Client: The target is a DUF2442 domain-containing protein: MSTTLDTTQPTLQDCEVACLRVTEDFRLSLRFRDGLVAELDFRDDLAEDHGPMSEPLRDPAYFAQVAIEDGVLVWPHGYDIDPVTLHTWARQGYIA

The starting antibody Fv is: VH: QVQLKESGPGLVAPSQSLSITCTVSGLSSTNYADNWVRQPPGKGLEWLGMILASGEKFYNSTLKSRLSISKDNSKSQIFLKMNSLQTIDDARYYCVRGDYGDDYSTYWGQGTLVTVSA VL: QAVVTQESALTTSPGETVTLTCRSSTGAVTRDHYVNWVQEKPDHLFTGLIGATNNRFPGVPARFSGSLIGDKAALTITGAQTEDEAIYFCALSYDFDLVFGGGTKLTVL

Folding the sequences together gives this model.
Amino acid sequence: MSTTLDTTQPTLQDCEVACLRVTEDFRLSLRFRDGLVAELDFRDDLAEDHGPMSEPLRDPAYFAQVAIEDGVLVWPHGYDIDPVTLHTWARQGYIA
Amino acid sequence: QVQLKESGPGLVAPSQSLSITCTVSGLSSTNYADNWVRQPPGKGLEWLGMILASGEKFYNSTLKSRLSISKDNSKSQIFLKMNSLQTIDDARYYCVRGDYGDDYSTYWGQGTLVTVSA
Amino acid sequence: QAVVTQESALTTSPGETVTLTCRSSTGAVTRDHYVNWVQEKPDHLFTGLIGATNNRFPGVPARFSGSLIGDKAALTITGAQTEDEAIYFCALSYDFDLVFGGGTKLTVL
């Protein structure tokens, strides 16, 4: 097993999302392949201007359409979140 | 070192509610999941539910209608409430922290015995 | 609801290698079940041993190891000691839910 014995850096496989649940508007509960379970709240992050690809996510009904493709969170129009970045946020408990 | 200690009523009358408090002490990461687990006398372990550091909750589906898990971060306490107790709910109740810090670890409390008697 | 099954009892001797197994009613046990192993000693003392299939928790003796063997999870004690006499539970995660096995009583004679 490659996950928890490496205390300095998770592998890309460790950062794959195994399952998710949309628990409230803009909130995701996530379980990663290394076993990490966390919840992230995207409300404040999505309120900031991150360009046109992120704008559709500001609709809570559209945000809830997130899916997992090959361990990566992706929305129907093609927006995705880097899995290493997402894992970092999940470990710290907030979105930087 | 994370330590957990459960505190409960000991005896509960049938059809009444159970409230147990888990007090967490020691250095812990900011990312964890706290679980409630019970062991009836002479039997195995049954998972009741968990609460994440964020406050999101997940419950054992067979008991969900009777369970409520909550927490008070300012006091480092996690709470279990279970309604409508019957003698089948006799058990030692444990809180268990899965700590997702630098090293994944689990920490068990000593448990508190709850007996449902008329 | 998934059922997790373990041997009810096993006997070993000091210095021997013993393997405890953990089976899921839903099919093969995989890394996505995040198998946990827990030791129970008298009086009601629970100590976590292994998480996420094969991650040994800090302070757990190196003789304990976790793995997947065939369709089952396994806890192997290499060079069993008399203090390893205990009840061992596995737990499997199904998404966000956790299910315990019935426990294996290990006797070390």

Consultant: All structures and changes in binding here come from computation, not measurement.

Client: Numbering each chain sequentially, what does LC Phe96Tyr do in CDR-L3?

Consultant: The starting design has no reliable pose, so its contacts are unknown. This variant is inferior by the score. It cannot be placed reliably either, leaving the reason unclear.

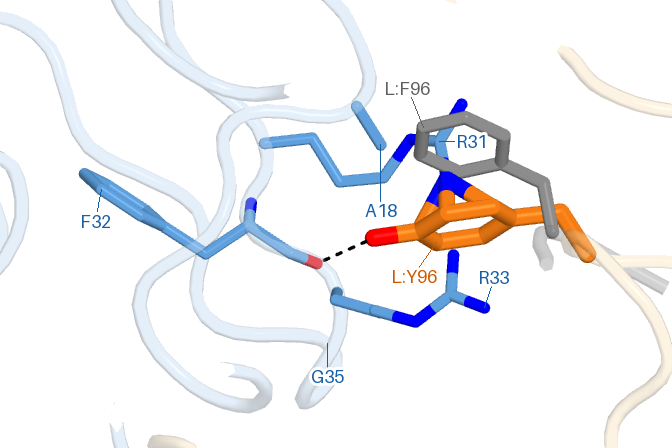
LC Phe96Tyr near target Arg31 and Phe32, with the old binder overlaid on the new pose (old side chain gray, new orange, target blue). Only one of the repeated predictions is pictured each time, with dashes for its possible hydrogen bonds; a bond that most other predictions lack is treated as absent in the text.

Client: And LC Tyr34Phe, in CDR-L1?

Consultant: The tyrosine's contacts are likewise unknown. The variant is predicted to bind more tightly and becomes the running best. The phenylalanine nestles against target Ala18, Arg31, Phe32, Arg33 and Gly35, a patch that probably accommodates a ring better without the hydroxyl.

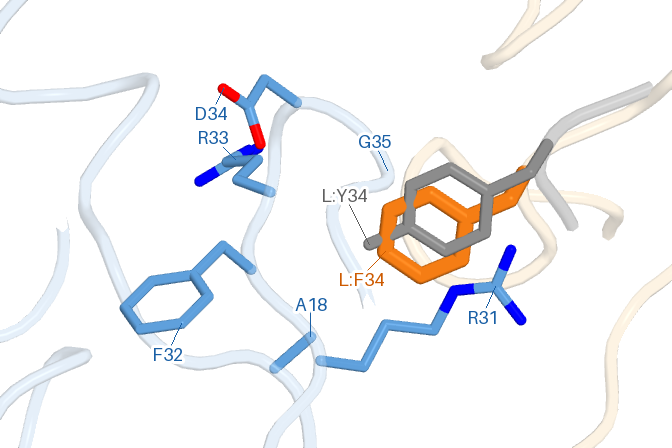
LC Tyr34Phe beside target Ala18 and Arg31 through Gly35.

Client: What about HC Ser54Arg, Phe58Ser and Tyr100Lys with LC Phe96Leu?

Consultant: HC Ser54 hydrogen-bonds to target Glu39, HC Phe58 touches target Arg21, and HC Tyr100 meets target Leu36. LC Phe96 covers target Cys19, Leu20, Arg21, Ser29, Leu30 and Val37. Predicted binding is far weaker, with no dependable pose. Removing three rings may cost too much packing.

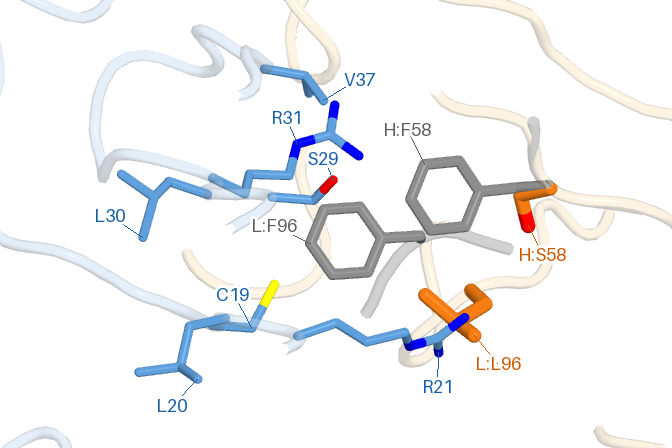
LC Phe96Leu and HC Phe58Ser, overlaid on the earlier pose near target Cys19, Arg21 and Val37.

Client: How does HC Asn31Tyr fare, in CDR-H1?

Consultant: The asparagine hydrogen-bonds to the backbone of target Ala90 and Arg91 and rests against the latter. By the score, the variant is far inferior. No convincing pose remains, perhaps because the rigid ring cannot fit against this helix.

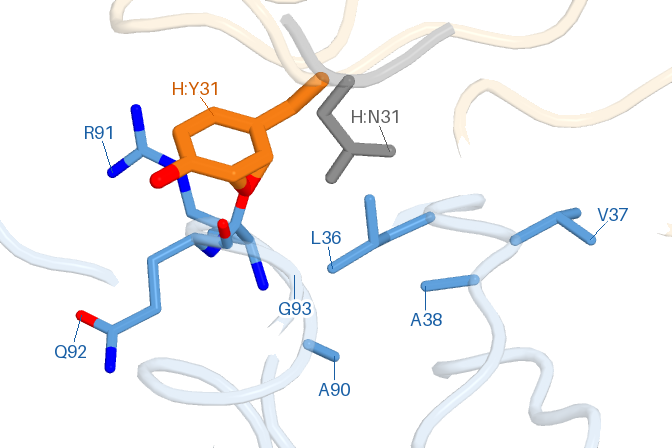
HC Asn31Tyr near target Ala90 and Arg91.

Client: And HC Asn31Gln?

Consultant: Replacing that same helix-binding asparagine, this variant is predicted to bind far more tightly and becomes the running best. Glutamine keeps the backbone bond to target Ala90 and lies against target Leu36, Ala38 and Arg91, while HC Tyr100 gains target Val37. The longer, flexible amide seems to bridge helix and strand.

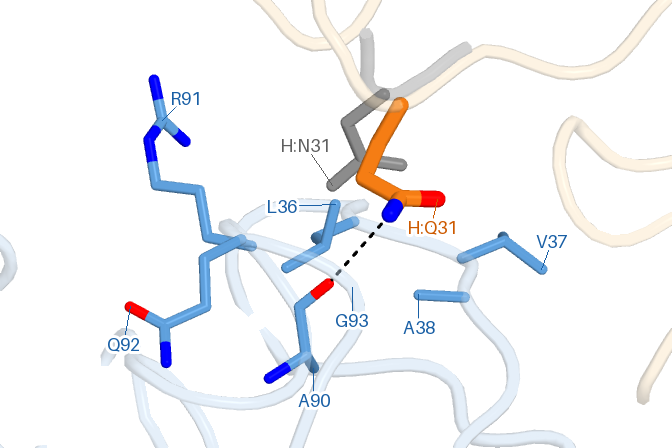
HC Asn31Gln among target Leu36, Ala38, Ala90 and Arg91.

Client: What happens with HC Phe58Leu, in CDR-H2?

Consultant: The ring leans on target Arg21. The variant is far inferior by the score. Leucine still reaches that arginine, but HC Asp102 loses its salt bridge to target Arg91, suggesting a wider shift in fit.

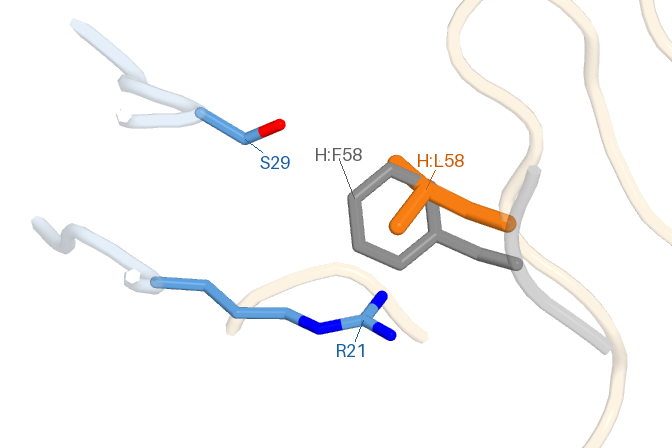
HC Phe58Leu beside target Arg21 and Ser29.

Client: Suppose HC Phe58Ser and Tyr100Arg join LC Phe34Tyr and Phe96Tyr?

Consultant: These rings contact, respectively, target Arg21, Gly35 through Val37, the Ala18 patch and the Cys19 patch. Binding is expected to be much weaker, and the pose becomes uncertain. Added polarity may spoil the packing, though no single mutation can be blamed.

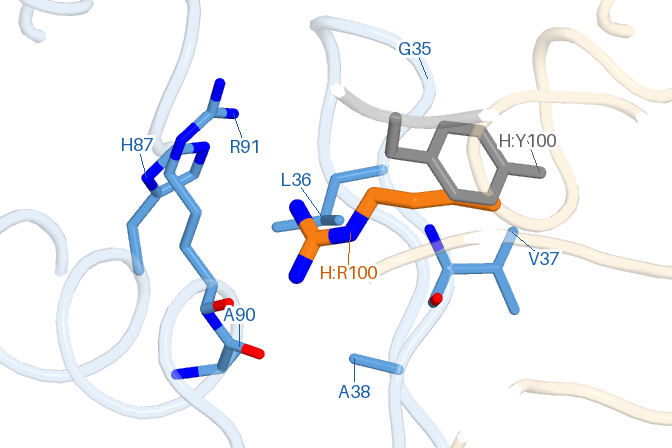
HC Tyr100Arg, overlaid on the earlier pose near target Gly35, Leu36 and Val37.

Client: What does HC Phe58Tyr do?

Consultant: It adds a hydroxyl to the ring touching target Arg21. The variant is predicted to bind far more weakly. Tyrosine keeps that contact and hydrogen-bonds to target Ser29, but HC Gln31 loses its bond to target Ala90, and HC Tyr100 leaves target Val37. In this background, the new bond may pull other loops out of place.

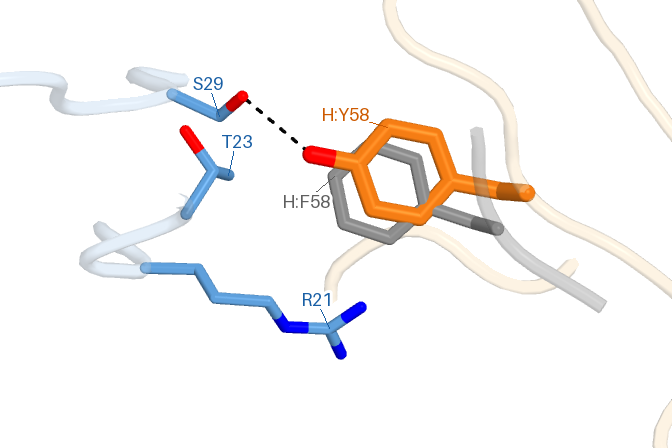
HC Phe58Tyr near target Arg21, Thr23 and Ser29.

Client: How about LC Asp95Ser, in CDR-L3?

Consultant: The aspartate sits against target Cys19. This variant is inferior by the score. Serine only grazes target Cys19, Arg21 and Arg31, and HC Gln31 loses its bond to target Ala90. The smaller side chain may give less support.

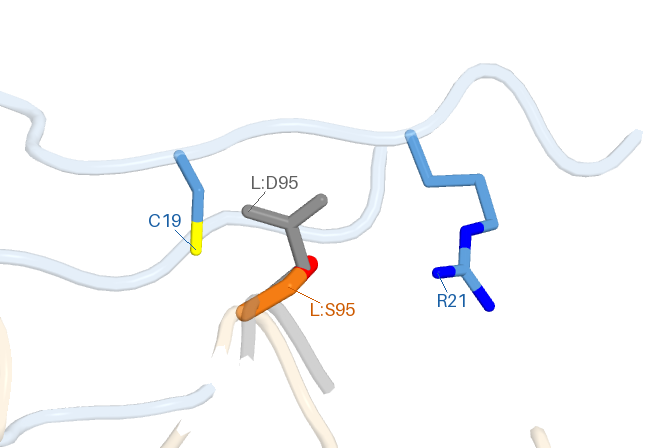
LC Asp95Ser beside target Cys19 and Arg21.

Client: And LC Asp32Lys, in CDR-L1?

Consultant: The aspartate forms a salt bridge with target Arg33. Modelled binding is much weaker, without a trustworthy pose. Reversing the charge probably turns attraction into repulsion.

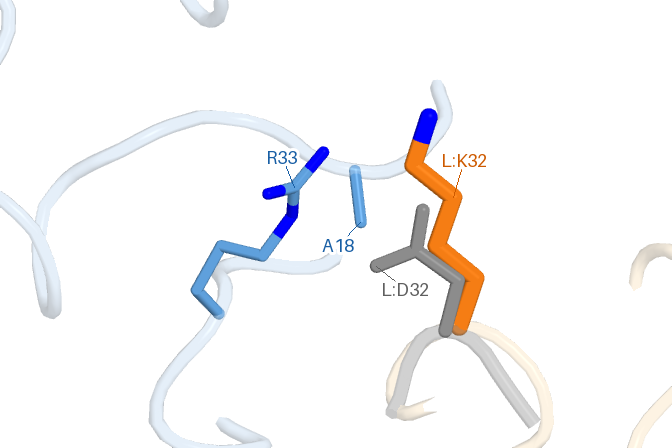
LC Asp32Lys, overlaid on the earlier pose near target Ala18 and Arg33.

Client: What of HC Ser54Thr with LC Asp32Tyr, Asp95Thr and Phe96Tyr?

Consultant: In order, the original residues engage target Glu39, Arg33, Cys19 and the strands around Leu20. The combination is far inferior by the score and cannot be positioned reliably. Removing the salt-bridging aspartate plausibly contributes.

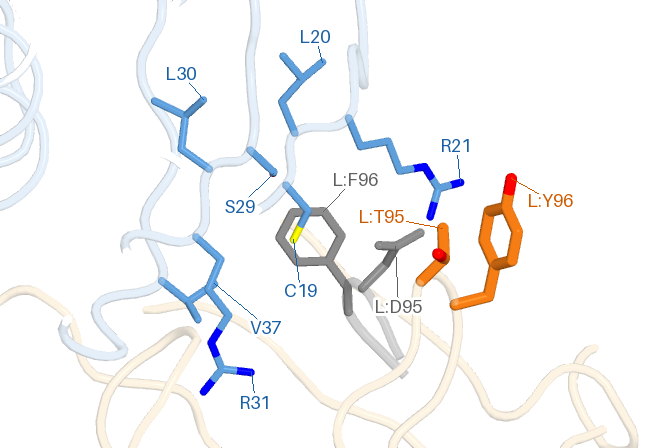
LC Phe96Tyr and Asp95Thr, overlaid on the earlier pose near target Cys19, Arg21 and Val37.

Client: What about HC Ser54Arg alone, in CDR-H2?

Consultant: The serine touches and hydrogen-bonds to target Glu39. The variant is predicted to bind more weakly. Arginine contacts target Glu39 and Gly93, bonding through its own backbone to the former and to the backbone of the latter. HC Glu56 also escapes the like charge of target Glu39. These apparent gains do not explain the result.

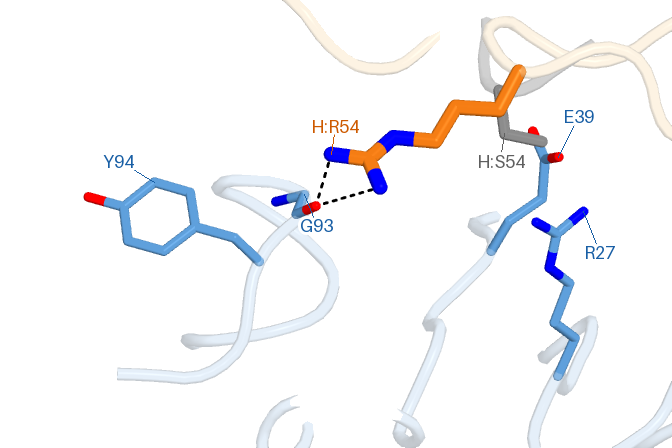
HC Ser54Arg near target Arg27, Glu39 and Gly93.

Client: How do HC Ser29Ala, Ala33Val, Phe58Tyr and Gly98Glu fare together?

Consultant: Of these, only HC Phe58 has a steady partner, target Arg21. The variant is superior by the score and becomes the running best. HC Val33 in CDR-H1 meets target Val37, HC Glu98 in CDR-H3 forms a salt bridge with target Arg31, and HC Tyr58 adds its bond to target Ser29. HC Ala29 makes no lasting contact. Since the tyrosine alone is unfavorable, the added packing and charge pairing may offset or accommodate it.

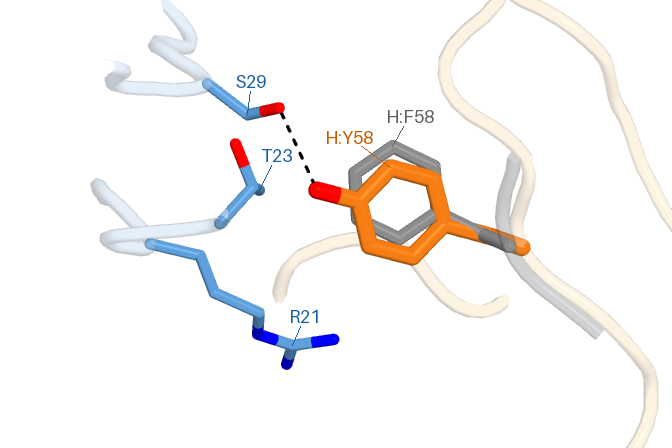
HC Phe58Tyr beside target Arg21, Thr23 and Ser29.

Client: And HC Tyr58Ala, Tyr100Trp and Tyr104His with LC Arg31Lys?

Consultant: HC Tyr58 engages target Arg21 and Ser29, HC Tyr100 covers target Gly35 through Val37, HC Tyr104 skims target Arg31 and Asp34, and LC Arg31 lies against the like-charged target Arg33. Predicted binding is weaker. Tryptophan keeps the same partners, but the other replacements make only faint contact. Losing the ring at HC 58 is one likely cost.

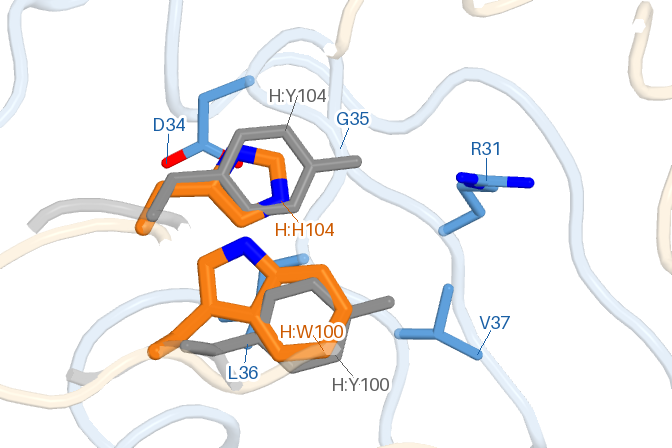
HC Tyr100Trp and Tyr104His near target Arg31 and Asp34 through Val37.

Client: What follows from HC Val33Ser, Ser54Asp and Glu98Leu with LC Asp32Leu?

Consultant: Their present partners are target Val37, Glu39, Arg31 and Arg33, respectively. By the score, this variant is far inferior. The LC leucine reaches target Ala18, but both salt bridges, the valine's packing and the hydrogen bond to target Glu39 disappear. HC Leu52 also leaves target Ala38, and LC Arg31 leaves target Arg33. Lost charge pairing probably contributes.

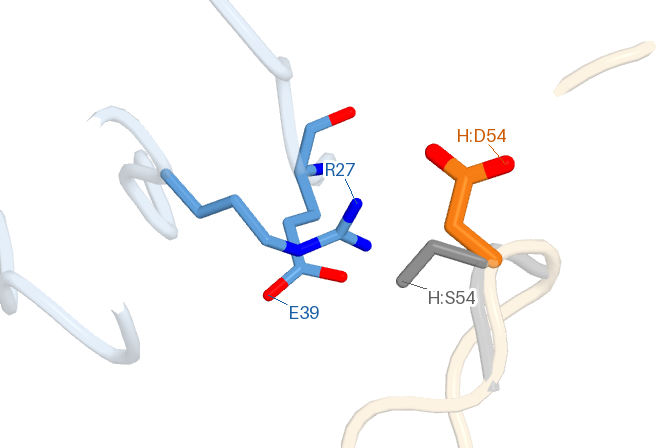
HC Ser54Asp near target Arg27 and Glu39.

Client: What about HC Ala53Gly, Glu56Lys, Tyr58Phe and Glu98Pro?

Consultant: HC Ala53 has no steady partner, HC Glu56 touches target Thr23 and Glu39, HC Tyr58 engages target Arg21 and Ser29, and HC Glu98 pairs with target Arg31. The variant is predicted to bind more weakly. Lysine keeps both contacts without the like charge, but the bonds to target Ser29 and Arg31 vanish. HC Gln31 also leaves target Leu36, and HC Tyr100 leaves target Val37. These losses seem to outweigh any relief from repulsion.

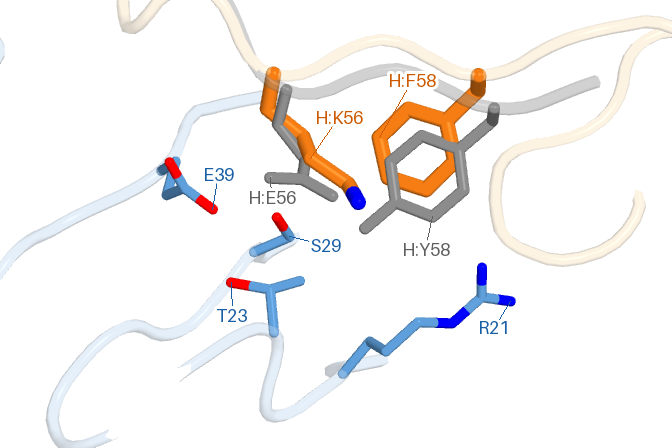
HC Glu56Lys and Tyr58Phe near target Arg21, Thr23, Ser29 and Glu39.

Client: Which design is best overall?

Consultant: It carries LC Tyr34Phe with HC Ser29Ala, Asn31Gln, Ala33Val, Phe58Tyr and Gly98Glu. Its interface is modelled with confidence, and it is predicted to bind far more tightly than the start: VH: QVQLKESGPGLVAPSQSLSITCTVSGLSATQYVDNWVRQPPGKGLEWLGMILASGEKYYNSTLKSRLSISKDNSKSQIFLKMNSLQTIDDARYYCVREDYGDDYSTYWGQGTLVTVSA VL: QAVVTQESALTTSPGETVTLTCRSSTGAVTRDHFVNWVQEKPDHLFTGLIGATNNRFPGVPARFSGSLIGDKAALTITGAQTEDEAIYFCALSYDFDLVFGGGTKLTVL

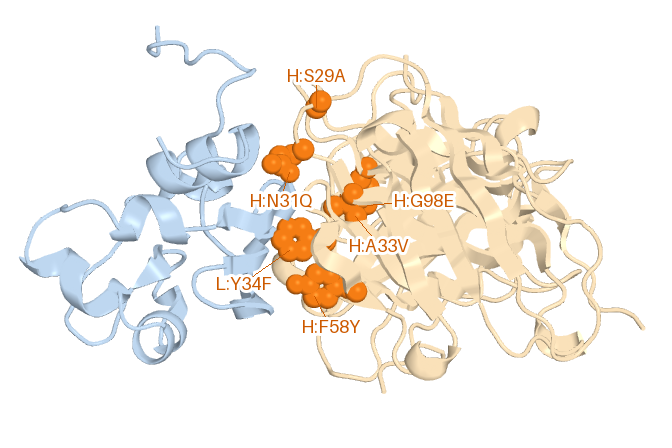
The whole final complex, target pale blue and binder pale orange, with side chains that differ from the start as orange spheres.

Client: What does this target want from a binder?

Consultant: The predictions favor aromatic rings across its strands: phenylalanine at LC 34 near target Ala18 and Phe32, phenylalanine at LC 96 around target Cys19, and rings at HC 58 and HC 100 against target Arg21 and Leu36. They also favor glutamine at HC 31, reaching the backbone of target Ala90, serine at HC 54 beside target Glu39, and aspartates at LC 32 and LC 95 for target Arg33 and Cys19. HC Glu98 opposite target Arg31 and HC Val33 on target Val37 are supported only as part of a group.

They disfavor hydroxyls on those LC rings, lysine at LC 32, serine at LC 95, tyrosine at HC 31, arginine at HC 54, and either leucine or an unaccompanied switch to tyrosine at HC 58.